The target was a DUF4352 domain-containing protein from Mycobacteriaceae.

Target sequence: MSERSSISSVISAARMATTGDPVDDGSLRFVVTSVGKANMQSDPQPAGVYFIADVNVTNMGKEPRSFDVQNQKLINAAGRKYAAMSADVVAAKLETKTVVVKPGEVIEVAMRFDVPREPKVTEIELHESPTSAGAKVRL

Starting nanobody, numbered sequentially along the chain: QVQLQESGGGLVQPGGSLRLSCAASGSDISNYHVGWYRQPPGKQREWVATITVRGFTYYADSVKGRFAISRDNAKNTVYLQMNDLKPEDTAVYYCNANNVDDDSWGQGTQVTVSS

Backbone model:
């Protein structure tokens, strides 16, 4: 084994995750299952276009964690970030902005974002907390 | 690329019902958010209903309580059940399958509500 082979493997392993890949931020694990536009003109009407992101959130830790949509960001090609407005939690069938995830619990959420049509959305960044590093997923 | 074909449109009296189908081919519809849109005569296309990959449903105010969107991923098909139809529901109805890079439309099916 050469040093160059080891460096190449590390660079490849650090490549940005894509949809379907589990990613971690702190004690929360996220799997983004889909992201798509929804040209909904519901109340309130969007300033741009609505996107729906479907994410599974797992609490891998031993303490309850609050999952807050305001910490979750869609990122466009210009690097601008847009927070989720709300989430529908599948089990509760209830729109919410926060949900407590018990240790070992998996929740399924659909998050709604209001994002300009241009430039294209390219990434989603998922956070355990407002100050955490976040985990990026390429779209 | 997913390909979409709408069917089930027709002429119906006020108060009647129709079920529209959006049959997908070329890709698995289960990975898409799917919406129904309509274009009334002489007007812009307007959103009617959306069903997400996870099965959450959203409706325009004008159709809430009368229309129901559903998906059958095993049949690669999305449906719009339209009840208590009104003359203002007259339009060409289109389905749309959307993910980040794929924004596919059907050719439409005509719904006419007239006495």

All structures and outcomes were computed, with each change judged from a predicted complex and nothing measured experimentally.

The first mutant was N31G+R54A+N98D+D101L. In the binder's CDR2, R54 had hydrogen-bonded to target T33 and N56 and paired with target E108. In CDR3, N98 had bonded to the backbone of target K37 and D101 had grazed target K120, while N31 in CDR1 had no stable partner. The calculation strongly favored the mutant, which became the incumbent. D98 added a salt bridge to target K37, L101 met target L139, and A54 and the binder's T52 bonded to target D54. The new charge pair and nonpolar contact may have helped, but neither was tested alone.

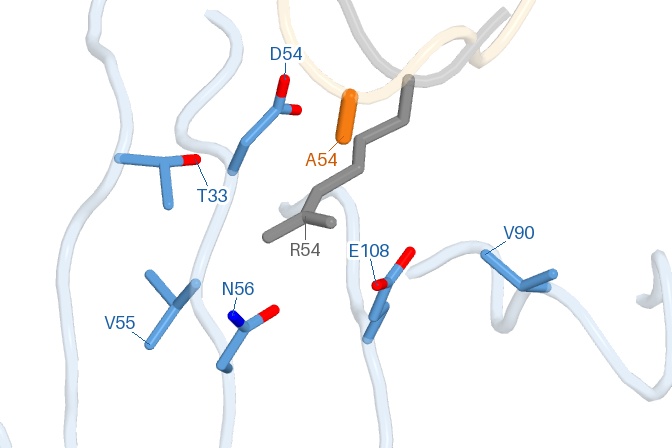
R54A is shown near target T33, D54, N56 and E108, with the old side chain gray, the new one orange and target residues blue. Throughout, dashed lines are the polar contacts of just the one model drawn; the text goes by what most predictions agree on, which may be fewer bonds.

A54S+F56R+Y58Q+D98T altered the binder's contacts with target D54 and K37, along with two CDR2 rings: F56 had covered target D88, V89, V90, V109 and A110, and Y58 had lain against target M40 and I52 while hydrogen-bonding to D88. The combination was predicted to be very damaging. No reliable complex emerged, perhaps because polar side chains suited the largely nonpolar patch poorly.

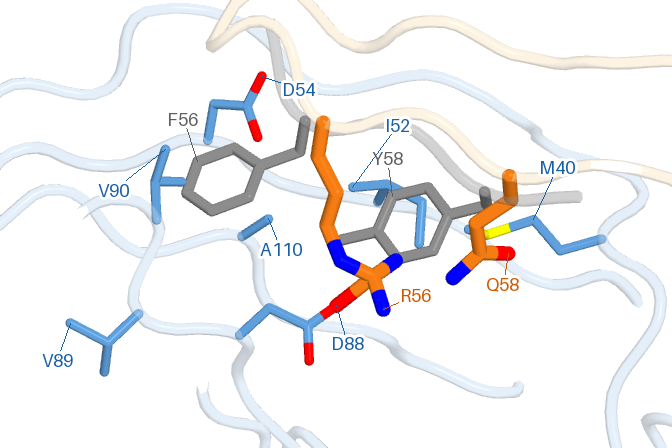
F56R+Y58Q is shown with target M40, I52, D88, V89, V90 and A110.

V53G removed a CDR2 side chain that had rested on target S34. It came out far ahead in the prediction and joined the incumbent. G53 kept the backbone hydrogen bond to target D54, and the binder's H33 now reached target V35. Glycine's small size and flexibility probably let the binder settle more closely against this strand.

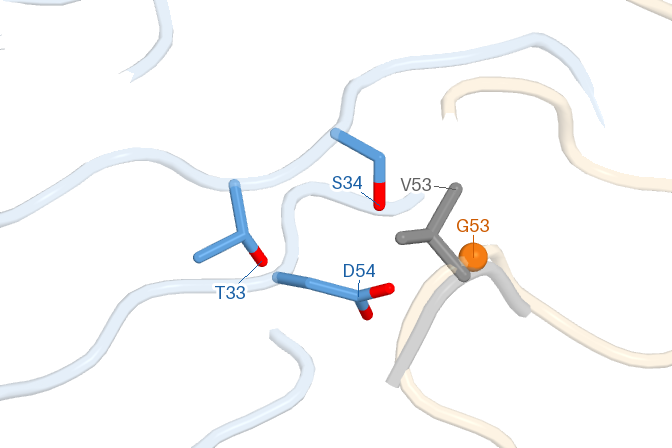
V53G is shown beside target T33, S34 and D54.

In H33F+Y58D+D98N+L101D, the CDR1 histidine being replaced had bonded to the backbone of target G36 and I52. Y58 had contacted target M40, I52 and D88, D98 had paired with target K37, and L101 had brushed target L139. The mutant was strongly disfavored by the calculation. F33 filled the site without hydrogen bonds, D58 retained only target M40, and N98 lacked the salt bridge. These losses apparently outweighed a new pairing of D101 with target K120.

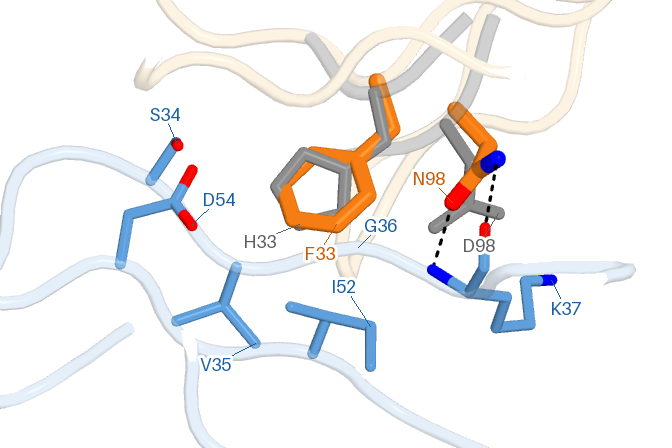
H33F+D98N is shown with target S34, V35, G36, K37 and I52.

D28S+G31S+G53V+L101Y changed binder residues with little side-chain contact: D28 had no regular partner, G31 and L101 had skimmed target S34 and L139, and G53 had bonded through its backbone to target D54. It fell far behind in the prediction. Y101 bonded to the backbone of target L139, but V53 again pressed on target S34 and the binder's H33 lost target V35. Undoing the beneficial glycine was the likeliest cause.

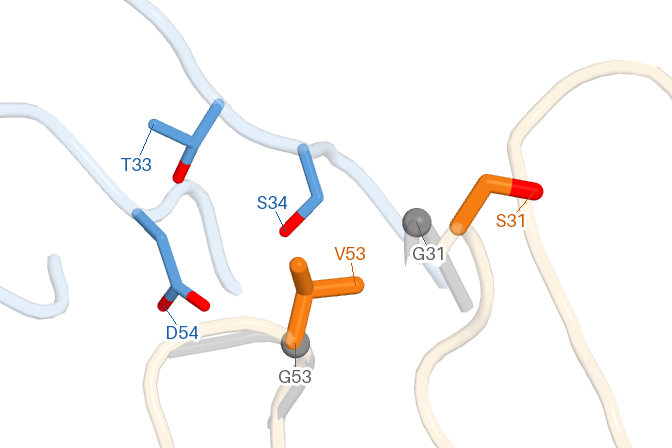
G53V+G31S is shown near target T33, S34 and D54.

A54Y+F56I+Y58L+V100T replaced the alanine beside target D54, both rings around target D88, and the CDR3 valine on target V35. It was predicted to be very harmful. Y54 bonded to target T33 and N56, and T100 reached target F51. However, I56 covered less of the patch, L58 kept only target I52, and the binder's H33 lost its bond to that residue. The added contacts seemingly could not compensate for the missing aromatics.

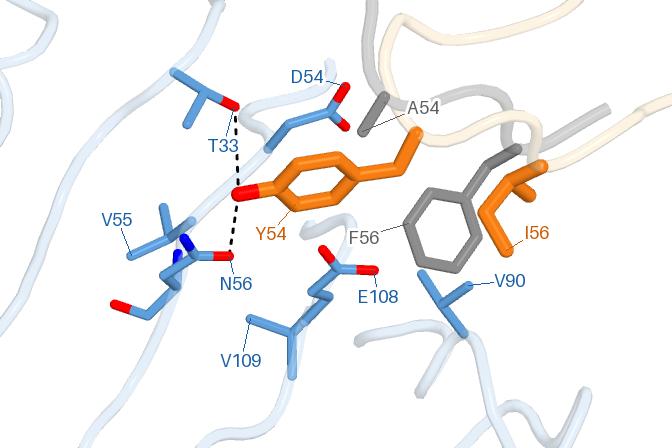
A54Y+F56I is shown with target T33, D54, N56, V90, E108 and V109.

Before T52E+F56V+D98I+V100I, the binder's T52 had hydrogen-bonded to target D54, F56 had covered the patch around target V90, and D98 and V100 had engaged target K37 and V35. The calculation disfavored this mutant by a wide margin. The binder shifted, with E52 close to the like-charged target D54, V56 touching only target V90, and I98 unable to pair with the lysine. Repulsion and reduced packing probably both contributed.

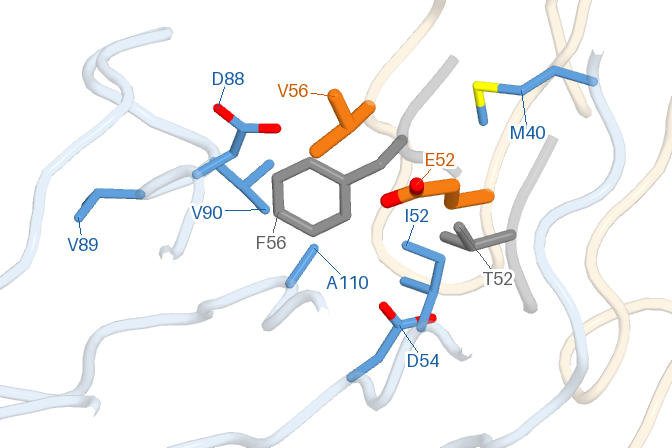
F56V+T52E is shown with target I52, D54, D88, V89, V90 and A110.

G53V+D98N+V100I+L101D acted on binder residues that had met target D54, K37, V35 and L139, respectively. The predicted damage was large. I100 extended to target F51 and V121, but N98 formed no salt bridge, D101 found no lasting partner, and the binder's H33 lost target S34, V35 and its bond to G36. A looser fit along that strand was a plausible explanation.

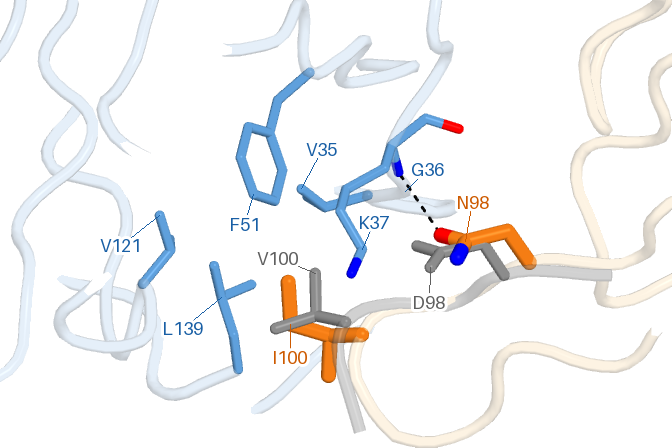
V100I+D98N is shown with target V35, G36, K37, F51 and V121.

G53V+A54Q+T57A+V100I changed the two small residues bonded to target D54, a threonine without a consistent contact, and the valine on target V35. It came out behind in the prediction. Q54 bonded to target T33 and N56, and I100 reached target F51, V121 and L139. Yet the binder's H33 again lost target V35, suggesting that valine at position 53 cost more than these contacts returned.

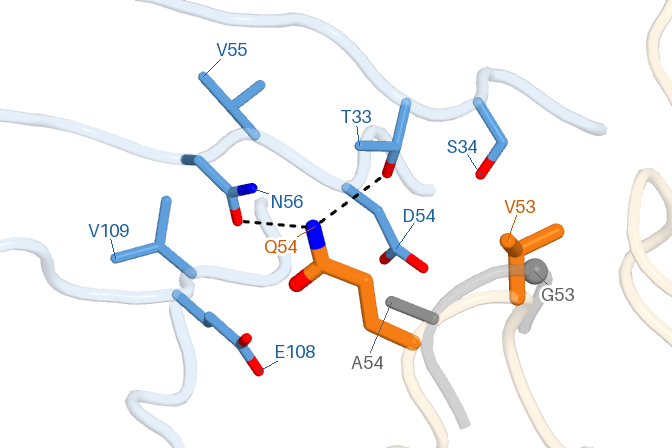
A54Q+G53V is shown near target T33, S34, D54, N56 and E108.

G53V+A54Q+Y58D+D98N altered the same pair beside target D54, the tyrosine bonded to target D88, and the aspartate paired with target K37. It was predicted to be highly damaging. D58 turned to the backbone of target Q41, leaving target I52 and D88. The salt bridge at position 98 disappeared, and the binder's H33 lost target S34 and V35. New framework and CDR2 bonds to target N39 apparently did not offset this.

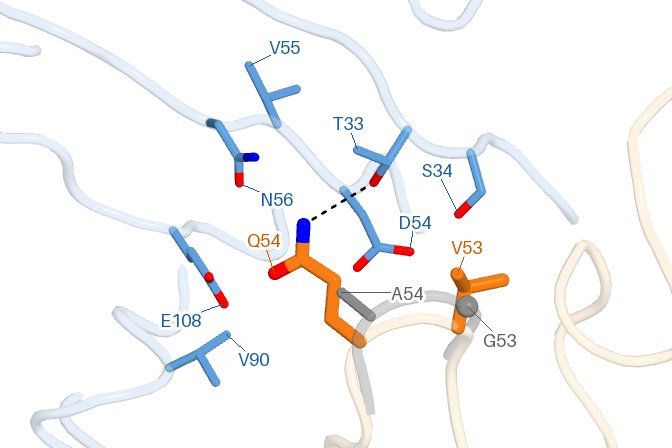
A54Q+G53V is shown with target T33, S34, D54, V90 and E108.

G31S added a side chain in CDR1 where glycine had only grazed target S34. It was predicted to be harmless but offered no gain, so the incumbent stayed. S31 lightly touched target T33 and S34, consistent with a peripheral position that had room for a small residue.

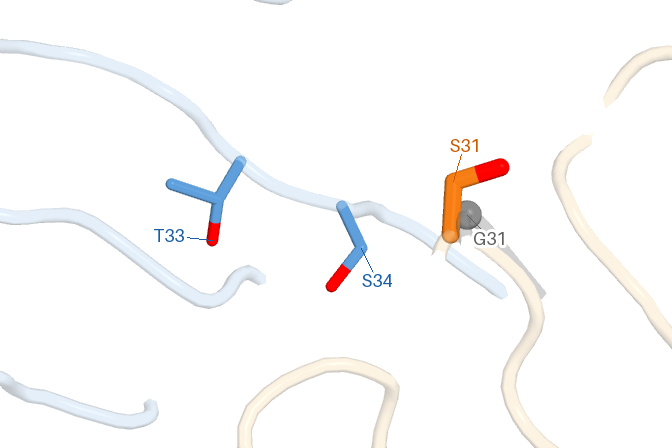
G31S is shown beside target T33 and S34.

H33Y+G53L+V100M+L101I involved the histidine bonded to target G36 and I52, the glycine next to target D54, and the CDR3 residues at target V35 and L139. The calculation strongly disfavored it. The complex could not be modelled with confidence, so crowding by the larger residues at binder positions 33 and 53 remained a conjecture.

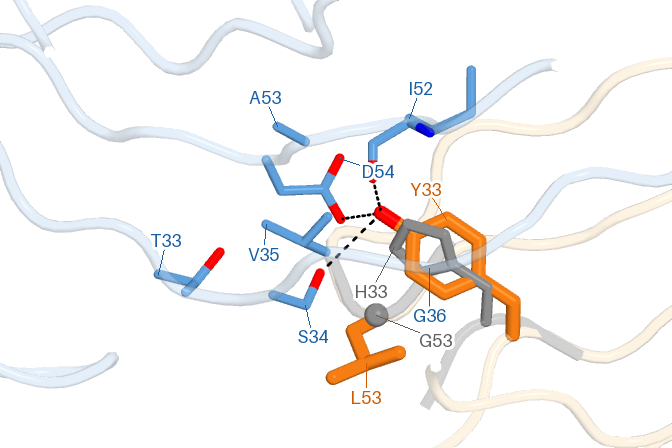
H33Y+G53L is shown with target S34, V35, G36, I52 and D54.

A54R restored the starting arginine where alanine had lain against target D54. It was predicted to be tolerated, with no real change, and was not retained. R54 kept the backbone bond and regained its salt bridge with target E108. That pairing seemed to add little, and the first mutant's gain therefore probably came from its other substitutions.

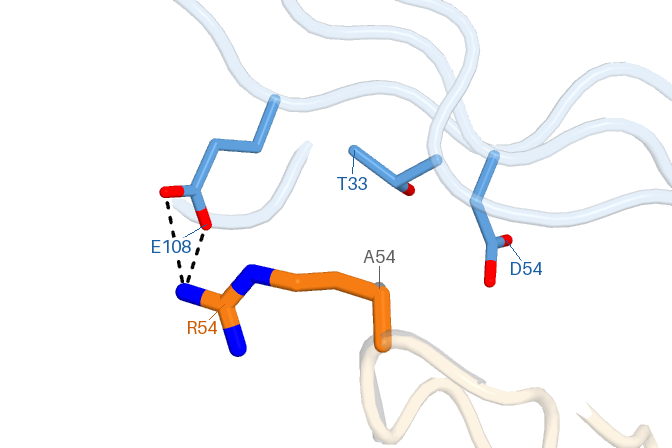
A54R is shown with target T33, D54 and E108.

For T50N+F56M+D98E+V100E, the original binder residues had brushed target A38 and M40, covered the V90 patch, paired with K37 and rested on V35, respectively. The mutant came out far behind in the prediction. N50 remained marginal and E98 preserved the salt bridge, but M56 lost target V89 and V109, and E100 left target V35 for L139. Poorer nonpolar packing, with a charge placed among hydrophobic residues, was the likely reason.

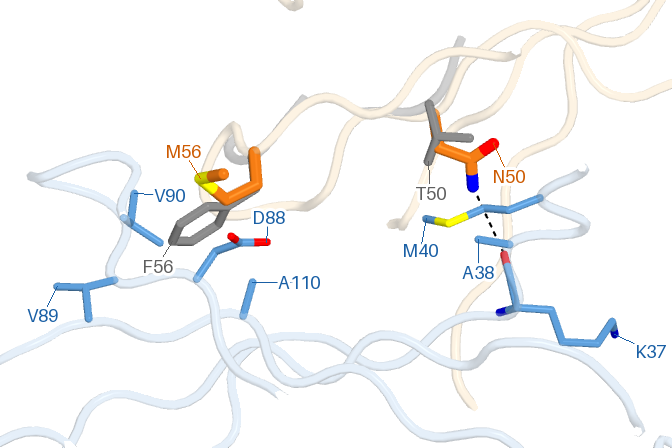
F56M+T50N is shown with target K37, A38, M40, D88, V89, V90 and A110.

T52A+D98E+N99L+D103P changed the threonine bonded to target D54, both aspartates paired with target K37, and an asparagine that had skimmed target V35 and G36. It was predicted to be severely harmful. No dependable binding mode was found. Lost polar contacts or a proline-distorted CDR3 could have been responsible, but there were no contacts to check.

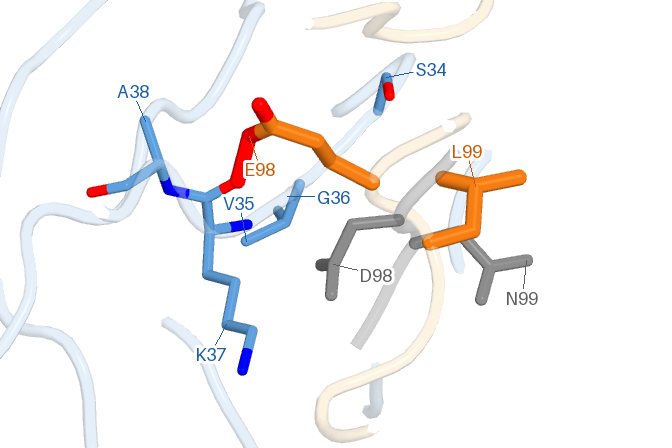
D98E+N99L is shown near target V35, G36, K37 and A38.

Y58N replaced only the ring that had lain on target M40 and I52 and bonded to target D88. The calculation disfavored it. N58 kept target M40 and bonded to the backbone of target Q41, but lost I52 and D88, while the binder's F56 slipped off target V89 and V90. The tyrosine thus appeared both to contact the target and to help position the neighboring ring.

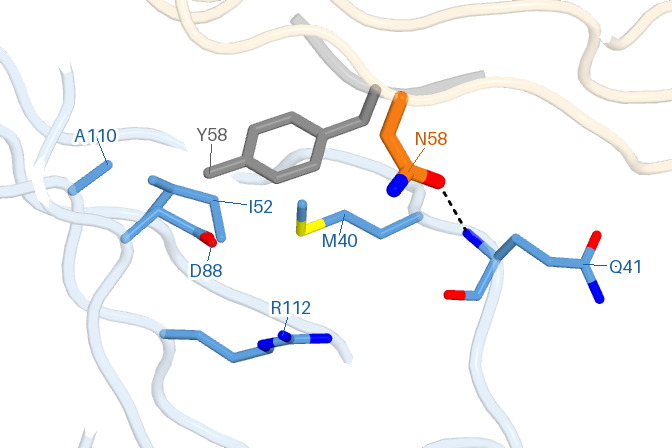
Y58N is shown with target M40, Q41, I52 and D88.

G31Y+F56R+D98Y+D103T replaced the glycine near target S34, the ring on the target's V90 patch, and both acidic partners of target K37. It fell far behind in the prediction. The binder's placement was uncertain, plausibly because nonpolar packing and charge pairing were removed together.

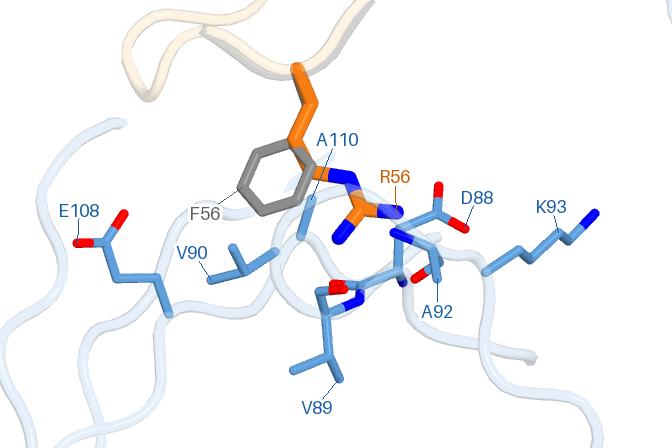
F56R is shown laid onto the incumbent's pose, near target D88, V89, V90 and A110.

The best design overall was the incumbent carrying N31G+V53G+R54A+N98D+D101L, which came out far ahead of the starting nanobody and had a confidently predicted interface.

Final sequence: QVQLQESGGGLVQPGGSLRLSCAASGSDISGYHVGWYRQPPGKQREWVATITGAGFTYYADSVKGRFAISRDNAKNTVYLQMNDLKPEDTAVYYCNADNVLDDSWGQGTQVTVSS

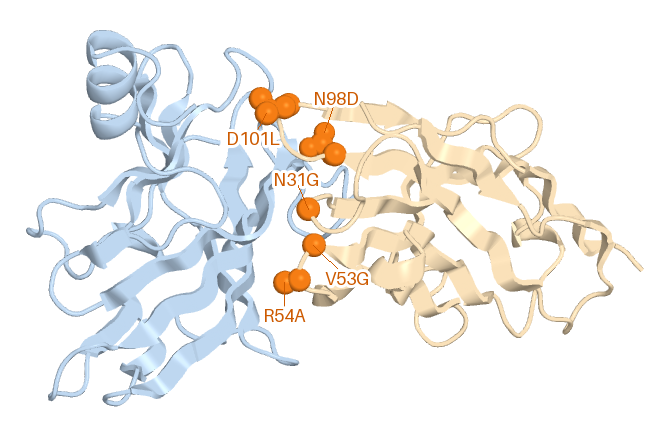
The whole final complex is shown with the target pale blue, the binder pale orange and side chains that differ from the start as orange spheres.

For this target, the predictions favored a close fit along the S34 to K37 strand and aromatic cover of the adjacent patch. Single substitutions gave the firmest evidence: glycine was much preferred to valine at binder position 53, and tyrosine to asparagine at 58, where it spanned target M40, I52 and D88. Binder position 31 accepted glycine or serine, and 54 accepted alanine or arginine.

Combined substitutions suggested, less certainly, keeping the binder's H33 for bonds to the target backbone, T52 for target D54, F56 for the patch around target V90, a nonpolar residue at 100 for target V35, and aspartates at 98 and 103 for target K37. Framework Y37 and W47 contacted the target's N39 to Q41 loop but were never varied. The predictions argued against bulk at binder position 53, an acidic residue facing target D54, and trading either CDR2 ring or the K37 salt bridges for extra contacts at the rim.